# Redesigning a minibinder against a methyltransferase

Our target is a methyltransferase, or possibly one domain of it: MSVADHYFDELFRNDSDPWAFKQRWYERRKRALCLAVLPCERYSAVFEPGCANGELSAELATRCDSLVCCDTSWRAVELAQQRLTDFDHARVIQARLPQQWPEGRFDLIVFSELGYYLDLDDLHRWIDCALEALTPDGQLLACHWRPDIADCPLDAQRVHDVLAERLSMHRLISHHEQDFLLDLWSRDETSVAVKEFADDRRSDTGSQRRAATGSVP

Our starting binder is: MDEKKLEIFGSKVANAFLNYEAIRFAYLNVEGDDKVTLTLTSKKGTADYDVDLSDDDIDVEAIFKDFEDNQ

Folding the sequences together gives this model.
């Protein structure tokens, strides 16, 4: 517990704070990667369990019509509430998953930095709930810190391996780094480029030869 | 605090929360002895509801409706 505080205190004692600076850039970069791998420019309903202070939540809020976040910590809910004040479509509830799973349907579920706190039984139940909550074209984004975390029942690799085993979905993105895993699964295998071509065809209603563009409705 | 009662109550809150879109934030503060405070927040304000989980017929929907009606 105090080791983390002491470590940051040592970094501040140096005029340069490269590890603390890298952690801040690390977090911004990781959030940017999370957003960049999402194949839809906009989602109807996003669910982010384990939202913590709401920083990823705020980025997700720019890409959806509705955002529901949760965390087991009431202090996290308070921080996320403050962070999300300006996003009228963002809502935050205190909840412990999988036990208190809300019944809504979502076209994106974000599983970031939560899975290794679950034991294996709870992870399987979490996946069951997520599969039921996803829409027919729904997607799941997972992002987990890889270095060892004291007292966690699982690690990032185990979480992502279980997800790969249990999700009967297309893994569209698999991104590996030393410090984190980032995977995206989708029930819809359609690529970004193909979706964009189809959207252009619908926007071009009543104009010319949509068949000449080679796309199918 | 009875953990089973807290889980059941939290599930009912989560389900009611999704049905009341004007309510943007909801959280529980455990007070001890089966007592919790449910805090609800909308654009118009915040209210606290004291709930005794030892009661047999807690009506979470009525709490949410009361908050909505008094905002």
């Amino acid at each position: 517990m105090s080791v983390a505080d002491h470590y940051f205190d040592e970094l501040f004692r140096n005029d340069s704070d490269p590890w603390a600076f890298k952690q801040r850039w690390y977090e911004r970069r990781k959030r940017a990667l999370c957003l960049a791998v999402l194949p839809c420019e906009r989602y109807s309903a996003v669910f982010e369990p384990g939202c913590a202070n709401g920083e990823l939540s705020a980025e997700l809020a720019t890409r959806c019509d509705s955002l529901v976040c949760c965390d087991t910590s009431w202090r996290a809910v308070e921080l996320a509430q403050q962070r999300l004040t300006d996003f009228d479509h963002a809502r935050v509830i205190q909840a412990r998953l999988p036990q208190q799973w809300p019944e809504g349907r979502f076209d994106l579920i974000v599983f970031s930095e939560l899975g290794y706190y679950l034991d294996l039984d709870d992870l399987h139940r979490w996946i069951d709930c997520a599969l039921e909550a996803l829409t027919p074209d729904g997607q799941l984004l997972a992002c987990h810190w890889r270095p060892d975390i004291a007292d966690c029942p699982l690690d990032a690799q185990r979480v992502h391996d279980v997800l790969a085993e249990r999700l009967s979905m297309h893994r569209l993105i698999s991104h590996h780094e030393q410090d984190f895993l980032l995977d995206l699964w989708s029930r819809d295998e359609t690529s970004v480029a193909v979706k964009e071509f189809a959207d252009d065809r619908r926007s071009d209603t009543g104009s010319q030869r949509r068949a000449a563009t080679g796309s199918v409705p | 605090m009875d953990e089973k009662k807290l889980e059941i109550f939290g599930s009912k809150v989560a389900n009611a929360f999704l049905n009341y879109e004007a309510i943007r934030f909801a959280y529980l503060n455990v007070e001890g002895d089966d007592k919790v405070t449910l805090t609800l927040t909308s654009k118009k304000g915040t209210a606290d509801y004291d709930v005794d989980l030892s009661d047999d017929d807690i009506d979470v929907e009525a709490i949410f409706k009361d908050f909505e009606d008094n905002q």

Every structure and binding outcome here comes from prediction, and none has been measured.

## 1. L6P

We begin with the starting design as our template, the best design so far. Binder L6, in the first helix, only grazes target Q100. Carrying L6P, the binder is predicted to interact more weakly than the template does. Proline keeps that faint contact, so the cost may lie in the helix, which proline tends to distort.

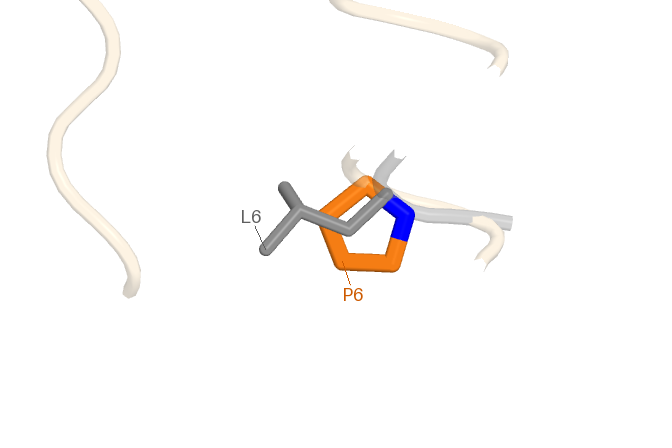
L6P is shown without target residues, as none is close enough; close-ups use gray for the old side chain, orange for the new and blue for the target. Each close-up shows one of several predicted models, with close polar atoms joined by dashes; the text goes by what most predictions agree on, which may be fewer bonds.

## 2. R24A

On the binder's first strand, R24 hydrogen-bonds to the backbone of target L84, T85, F87 and A90, packs and forms a salt bridge with D88, and pairs backbones with V92. In silico, R24A should lower affinity sharply. No reliable complex emerges, probably because alanine has neither the reach nor the charged, hydrogen-bonding tip for that network.

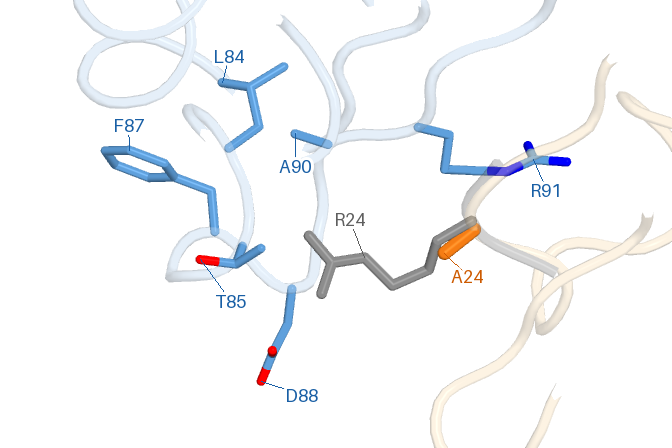
R24A is shown with target L84, T85, F87, D88, A90 and R91.

## 3. F25I

Next door, binder F25 rests against target Q81 and V92. Under F25I, we expect the interface to become weaker. Isoleucine keeps Q81 but loses V92, suggesting that the broad ring bridges a gap the smaller, branched side chain cannot.

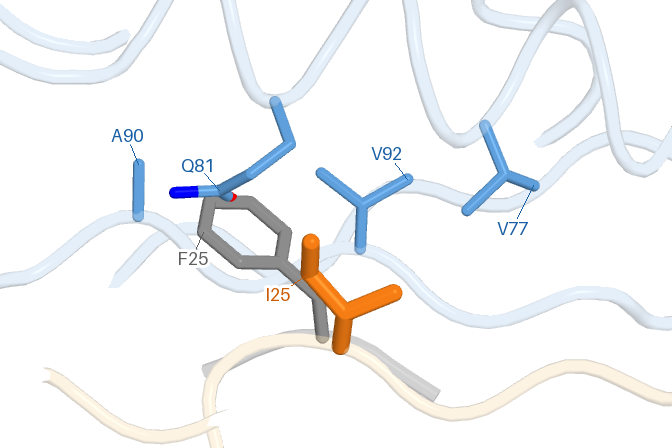
F25I is shown with target V77, Q81, A90 and V92.

## 4. R24V

We return to binder R24, with its salt bridge to target D88 and hydrogen bonds to the surrounding backbone. With R24V, predicted affinity is greatly diminished versus the template. The model cannot place the binder with confidence. Valine generally suits strands, but like alanine it lacks the polar reach this site seems to need.

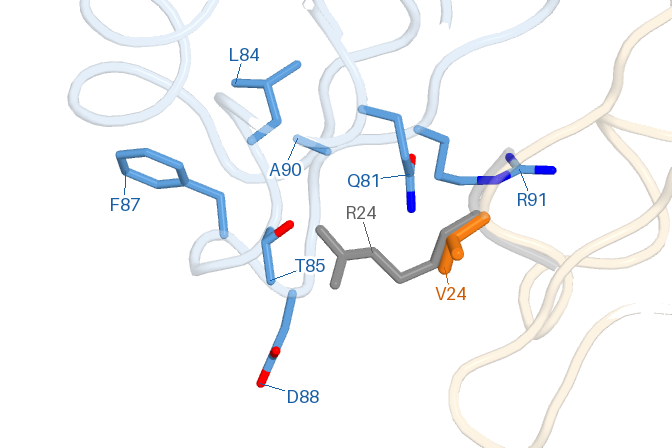
R24V is shown with target Q81, L84, T85, F87, D88, A90 and R91.

## 5. I23N

Binder I23, in the loop before that strand, hydrogen-bonds to target R91 through its backbone. I23N likely makes a far poorer binder than the template. No convincing bound arrangement appears. Asparagine could make the same backbone bond, so the contacts don't explain this; perhaps the hydrophobic side chain holds the loop in shape.

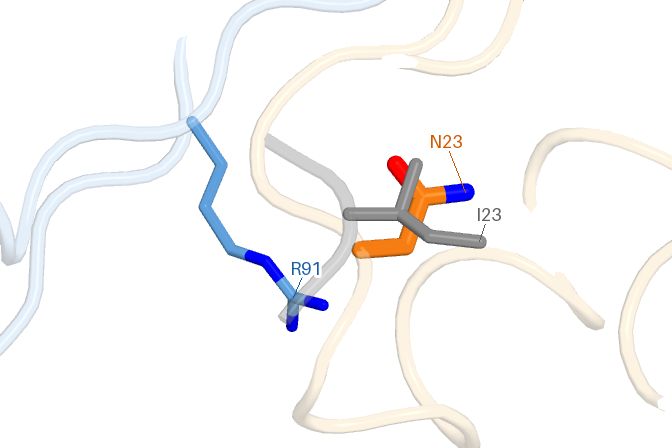
I23N is shown with target R91.

## 6. E21Q

In the same loop, binder E21 just brushes target R91. Carrying E21Q, the binder forms a modelled interaction that roughly matches the template's, and we keep the template. Glutamine brushes R91 too, so the negative charge apparently contributes little.

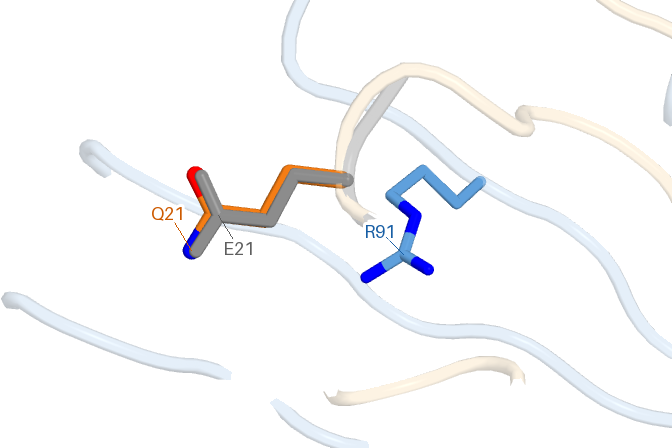
E21Q is shown with target R91.

## 7. N15E

Back on the helix, binder N15 packs against target E103 and hydrogen-bonds to its backbone. In silico, N15E should lower affinity substantially. The candidate yields no trustworthy complex. Plausibly, the new negative charge repels E103, and glutamate also lacks asparagine's hydrogen-bond donor.

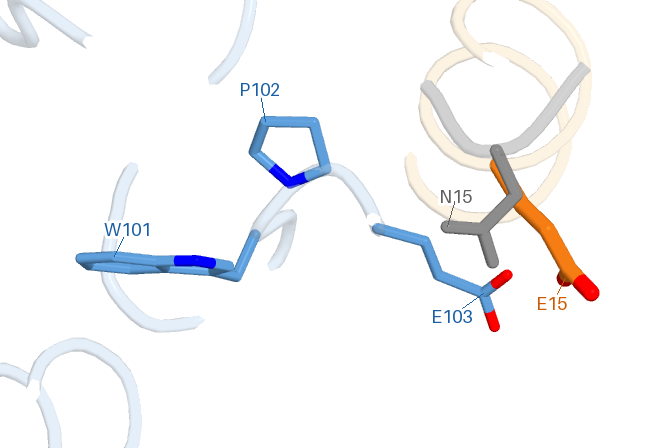
N15E is shown with target W101, P102 and E103.

## 8. F17M

Binder F17, also helical, lies across target R91, V92 and I93, and its backbone hydrogen-bonds to R91. Under F17M, the interface is predicted to become much weaker. The binder finds no dependable position on the target, so hydrophobic character alone does not seem sufficient here.

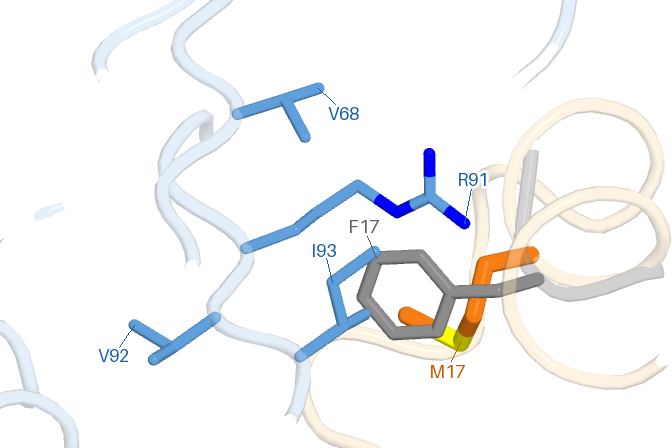
F17M is shown with target V68, R91, V92 and I93.

## 9. F17Y

This candidate adds a hydroxyl to binder F17, the ring lying over target R91, V92 and I93. For F17Y, computed affinity falls far below the template's. Again we get no credible complex. Being aromatic is apparently not sufficient either, and the hydroxyl may have no room.

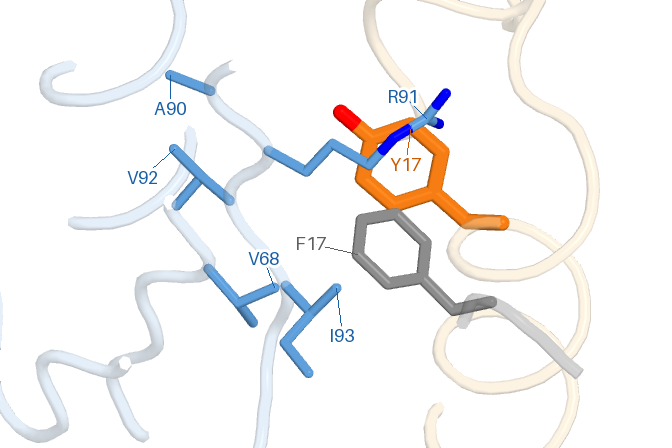
F17Y is shown with target V68, A90, R91, V92 and I93.

## 10. S11A

From the helix, binder S11 hydrogen-bonds to the backbone of target Q99. With S11A, we likely have a poorer binder than the template. Alanine packs against Q100 instead, which presumably does not make up for the missing hydroxyl.

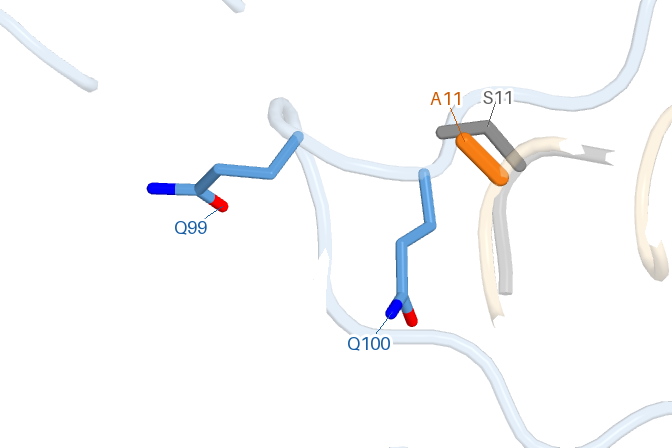
S11A is shown with target Q99 and Q100.

## 11. G10A

One residue earlier, binder G10 makes only glancing contact with target Q100. Carrying G10A, the binder is expected to interact far more weakly than the template does. No bound structure is predicted with confidence. Alanine usually favors helices, but a side chain here may disturb the close approach to the target.

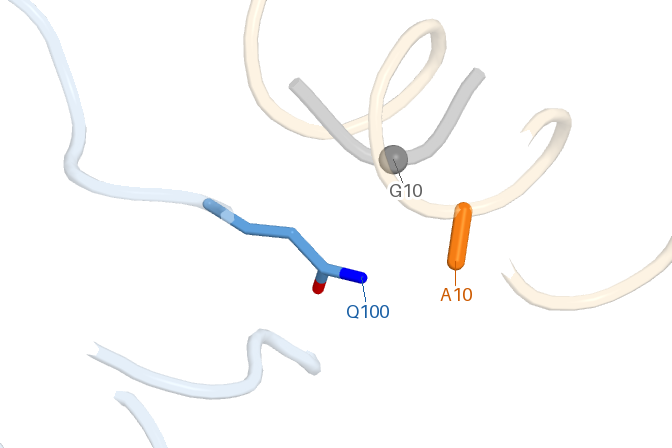
G10A is shown with target Q100.

## 12. G10H

Now we put a larger residue at binder G10, which skims target Q100. In silico, G10H should lower affinity. Histidine packs against target Q94 and Q100 and hydrogen-bonds to Q100, while binder R24 loses its packing against D88. The new contacts may partly offset the cost of a side chain, which would explain why histidine fares less badly than alanine.

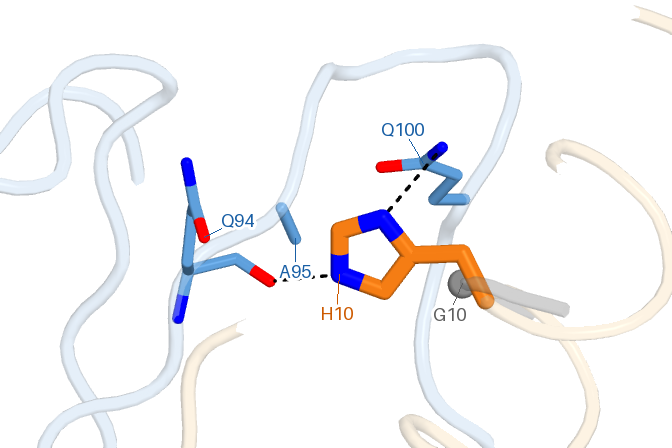
G10H is shown with target Q94, A95 and Q100.

## 13. F17Q

Here a polar side chain replaces binder F17 over target R91, V92 and I93. Under F17Q, the modelled interface becomes neither stronger nor weaker, and the template stays.

Glutamine keeps the backbone bond to R91 and the packing against I93, and hydrogen-bonds to the backbone of V92. Along the helix, binder E7 gains contacts with target Q100, and binder A14 with I93. Meanwhile, binder S11 loses its bond to Q99, and binder A14 and L18 leave P102. The bond to V92 may compensate for the ring in a way that methionine and tyrosine cannot.

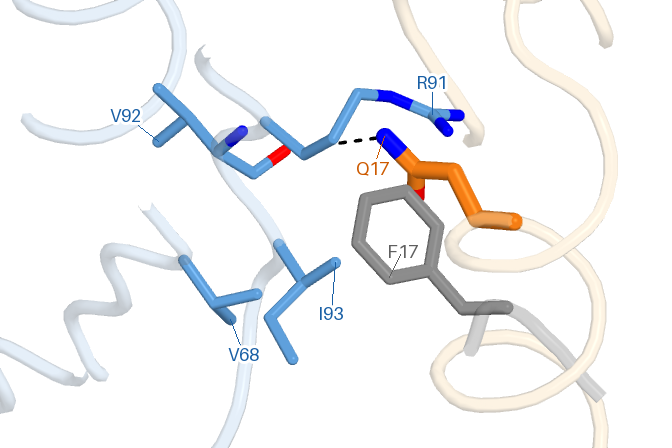
F17Q is shown with target V68, R91, V92 and I93.

## 14. L18M

Near the end of the helix, binder L18 nestles against target V68, P102 and E103. With L18M, predicted affinity is greatly improved over the template. Methionine keeps those contacts and also reaches F106, so its longer, flexible side chain probably fills this largely hydrophobic patch better. This candidate becomes our template.

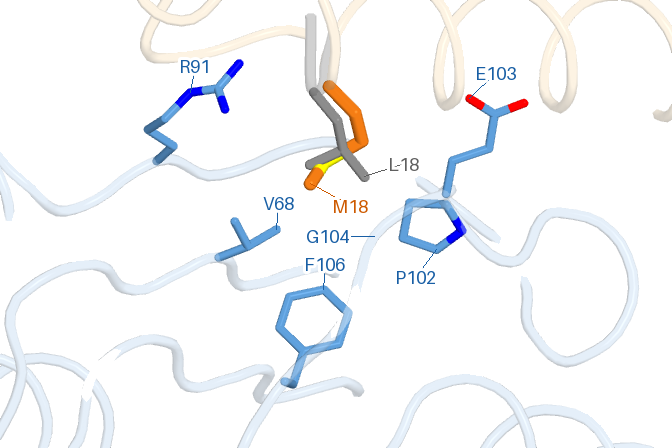
L18M is shown with target V68, R91, P102, E103, G104 and F106.

## 15. E7D

In the new template, helical binder residue E7 packs against target Q99, and its backbone hydrogen-bonds to Q100. E7D likely leaves the binder on par with the template, so we do not adopt it. Aspartate keeps the Q99 contact but loses the Q100 bond, which therefore seems dispensable.

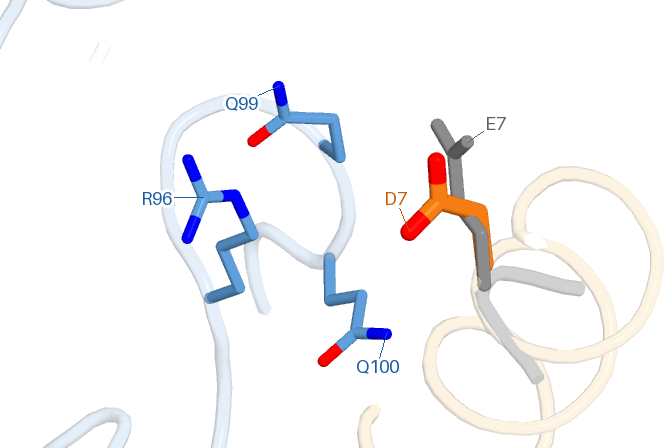
E7D is shown with target R96, Q99 and Q100.

## 16. A14V

Midway along the helix, binder A14 sits against target P102. Carrying A14V, the binder forms a predicted interaction stronger than the template's, and we keep the change.

Valine still meets P102, perhaps covering the proline ring more fully. Yet binder S11 and N15 lose their hydrogen bonds to target Q99 and E103, and binder M18 no longer touches E103. The contacts alone don't explain the gain, and those hydrogen bonds appear inessential in this setting.

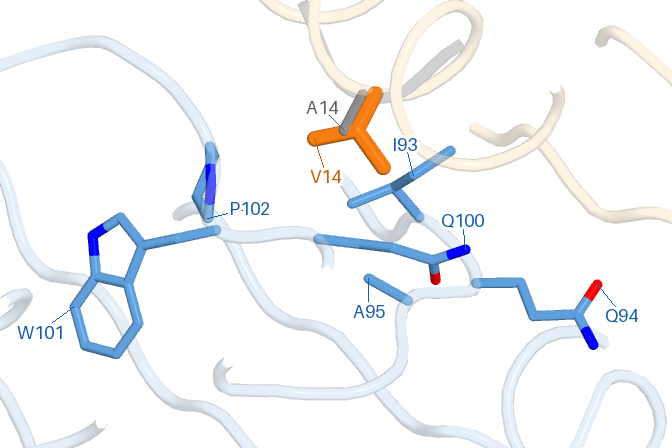
A14V is shown with target I93, Q94, A95, Q100, W101 and P102.

## What this target wants

Our best design is A14V+L18M, with a confidently modelled interface and far stronger predicted binding than the start: MDEKKLEIFGSKVVNAFMNYEAIRFAYLNVEGDDKVTLTLTSKKGTADYDVDLSDDDIDVEAIFKDFEDNQ

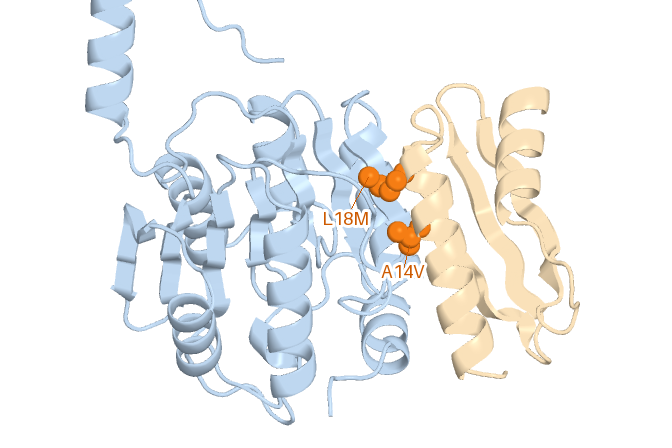
The final complex shows the target in pale blue, the binder in pale orange and the changed side chains, V14 and M18, as orange spheres.

The predictions favor a binder strand that pairs with target V92 and Q94, using the backbone of R24, A26 and L28. On that strand, position 24 wants arginine for target D88 and the nearby backbone, and position 25 prefers phenylalanine to isoleucine. Binder Y27 and N29 extend the interface to target W74, though neither was varied.

On the binder's helix, the predictions favor hydrophobic packing around target P102, with valine at 14 and methionine at 18. M18 touches target V68 and P102 in the final model, but no longer F106. Position 17 accepts phenylalanine or glutamine, while methionine and tyrosine fare badly. G10, S11, N15 and loop residue I23 each outperform the replacements tried, whereas E7D and E21Q make little difference.

Finally, the predictions argue against proline at binder position 6, a negative charge beside target E103, and a short nonpolar side chain in place of binder R24.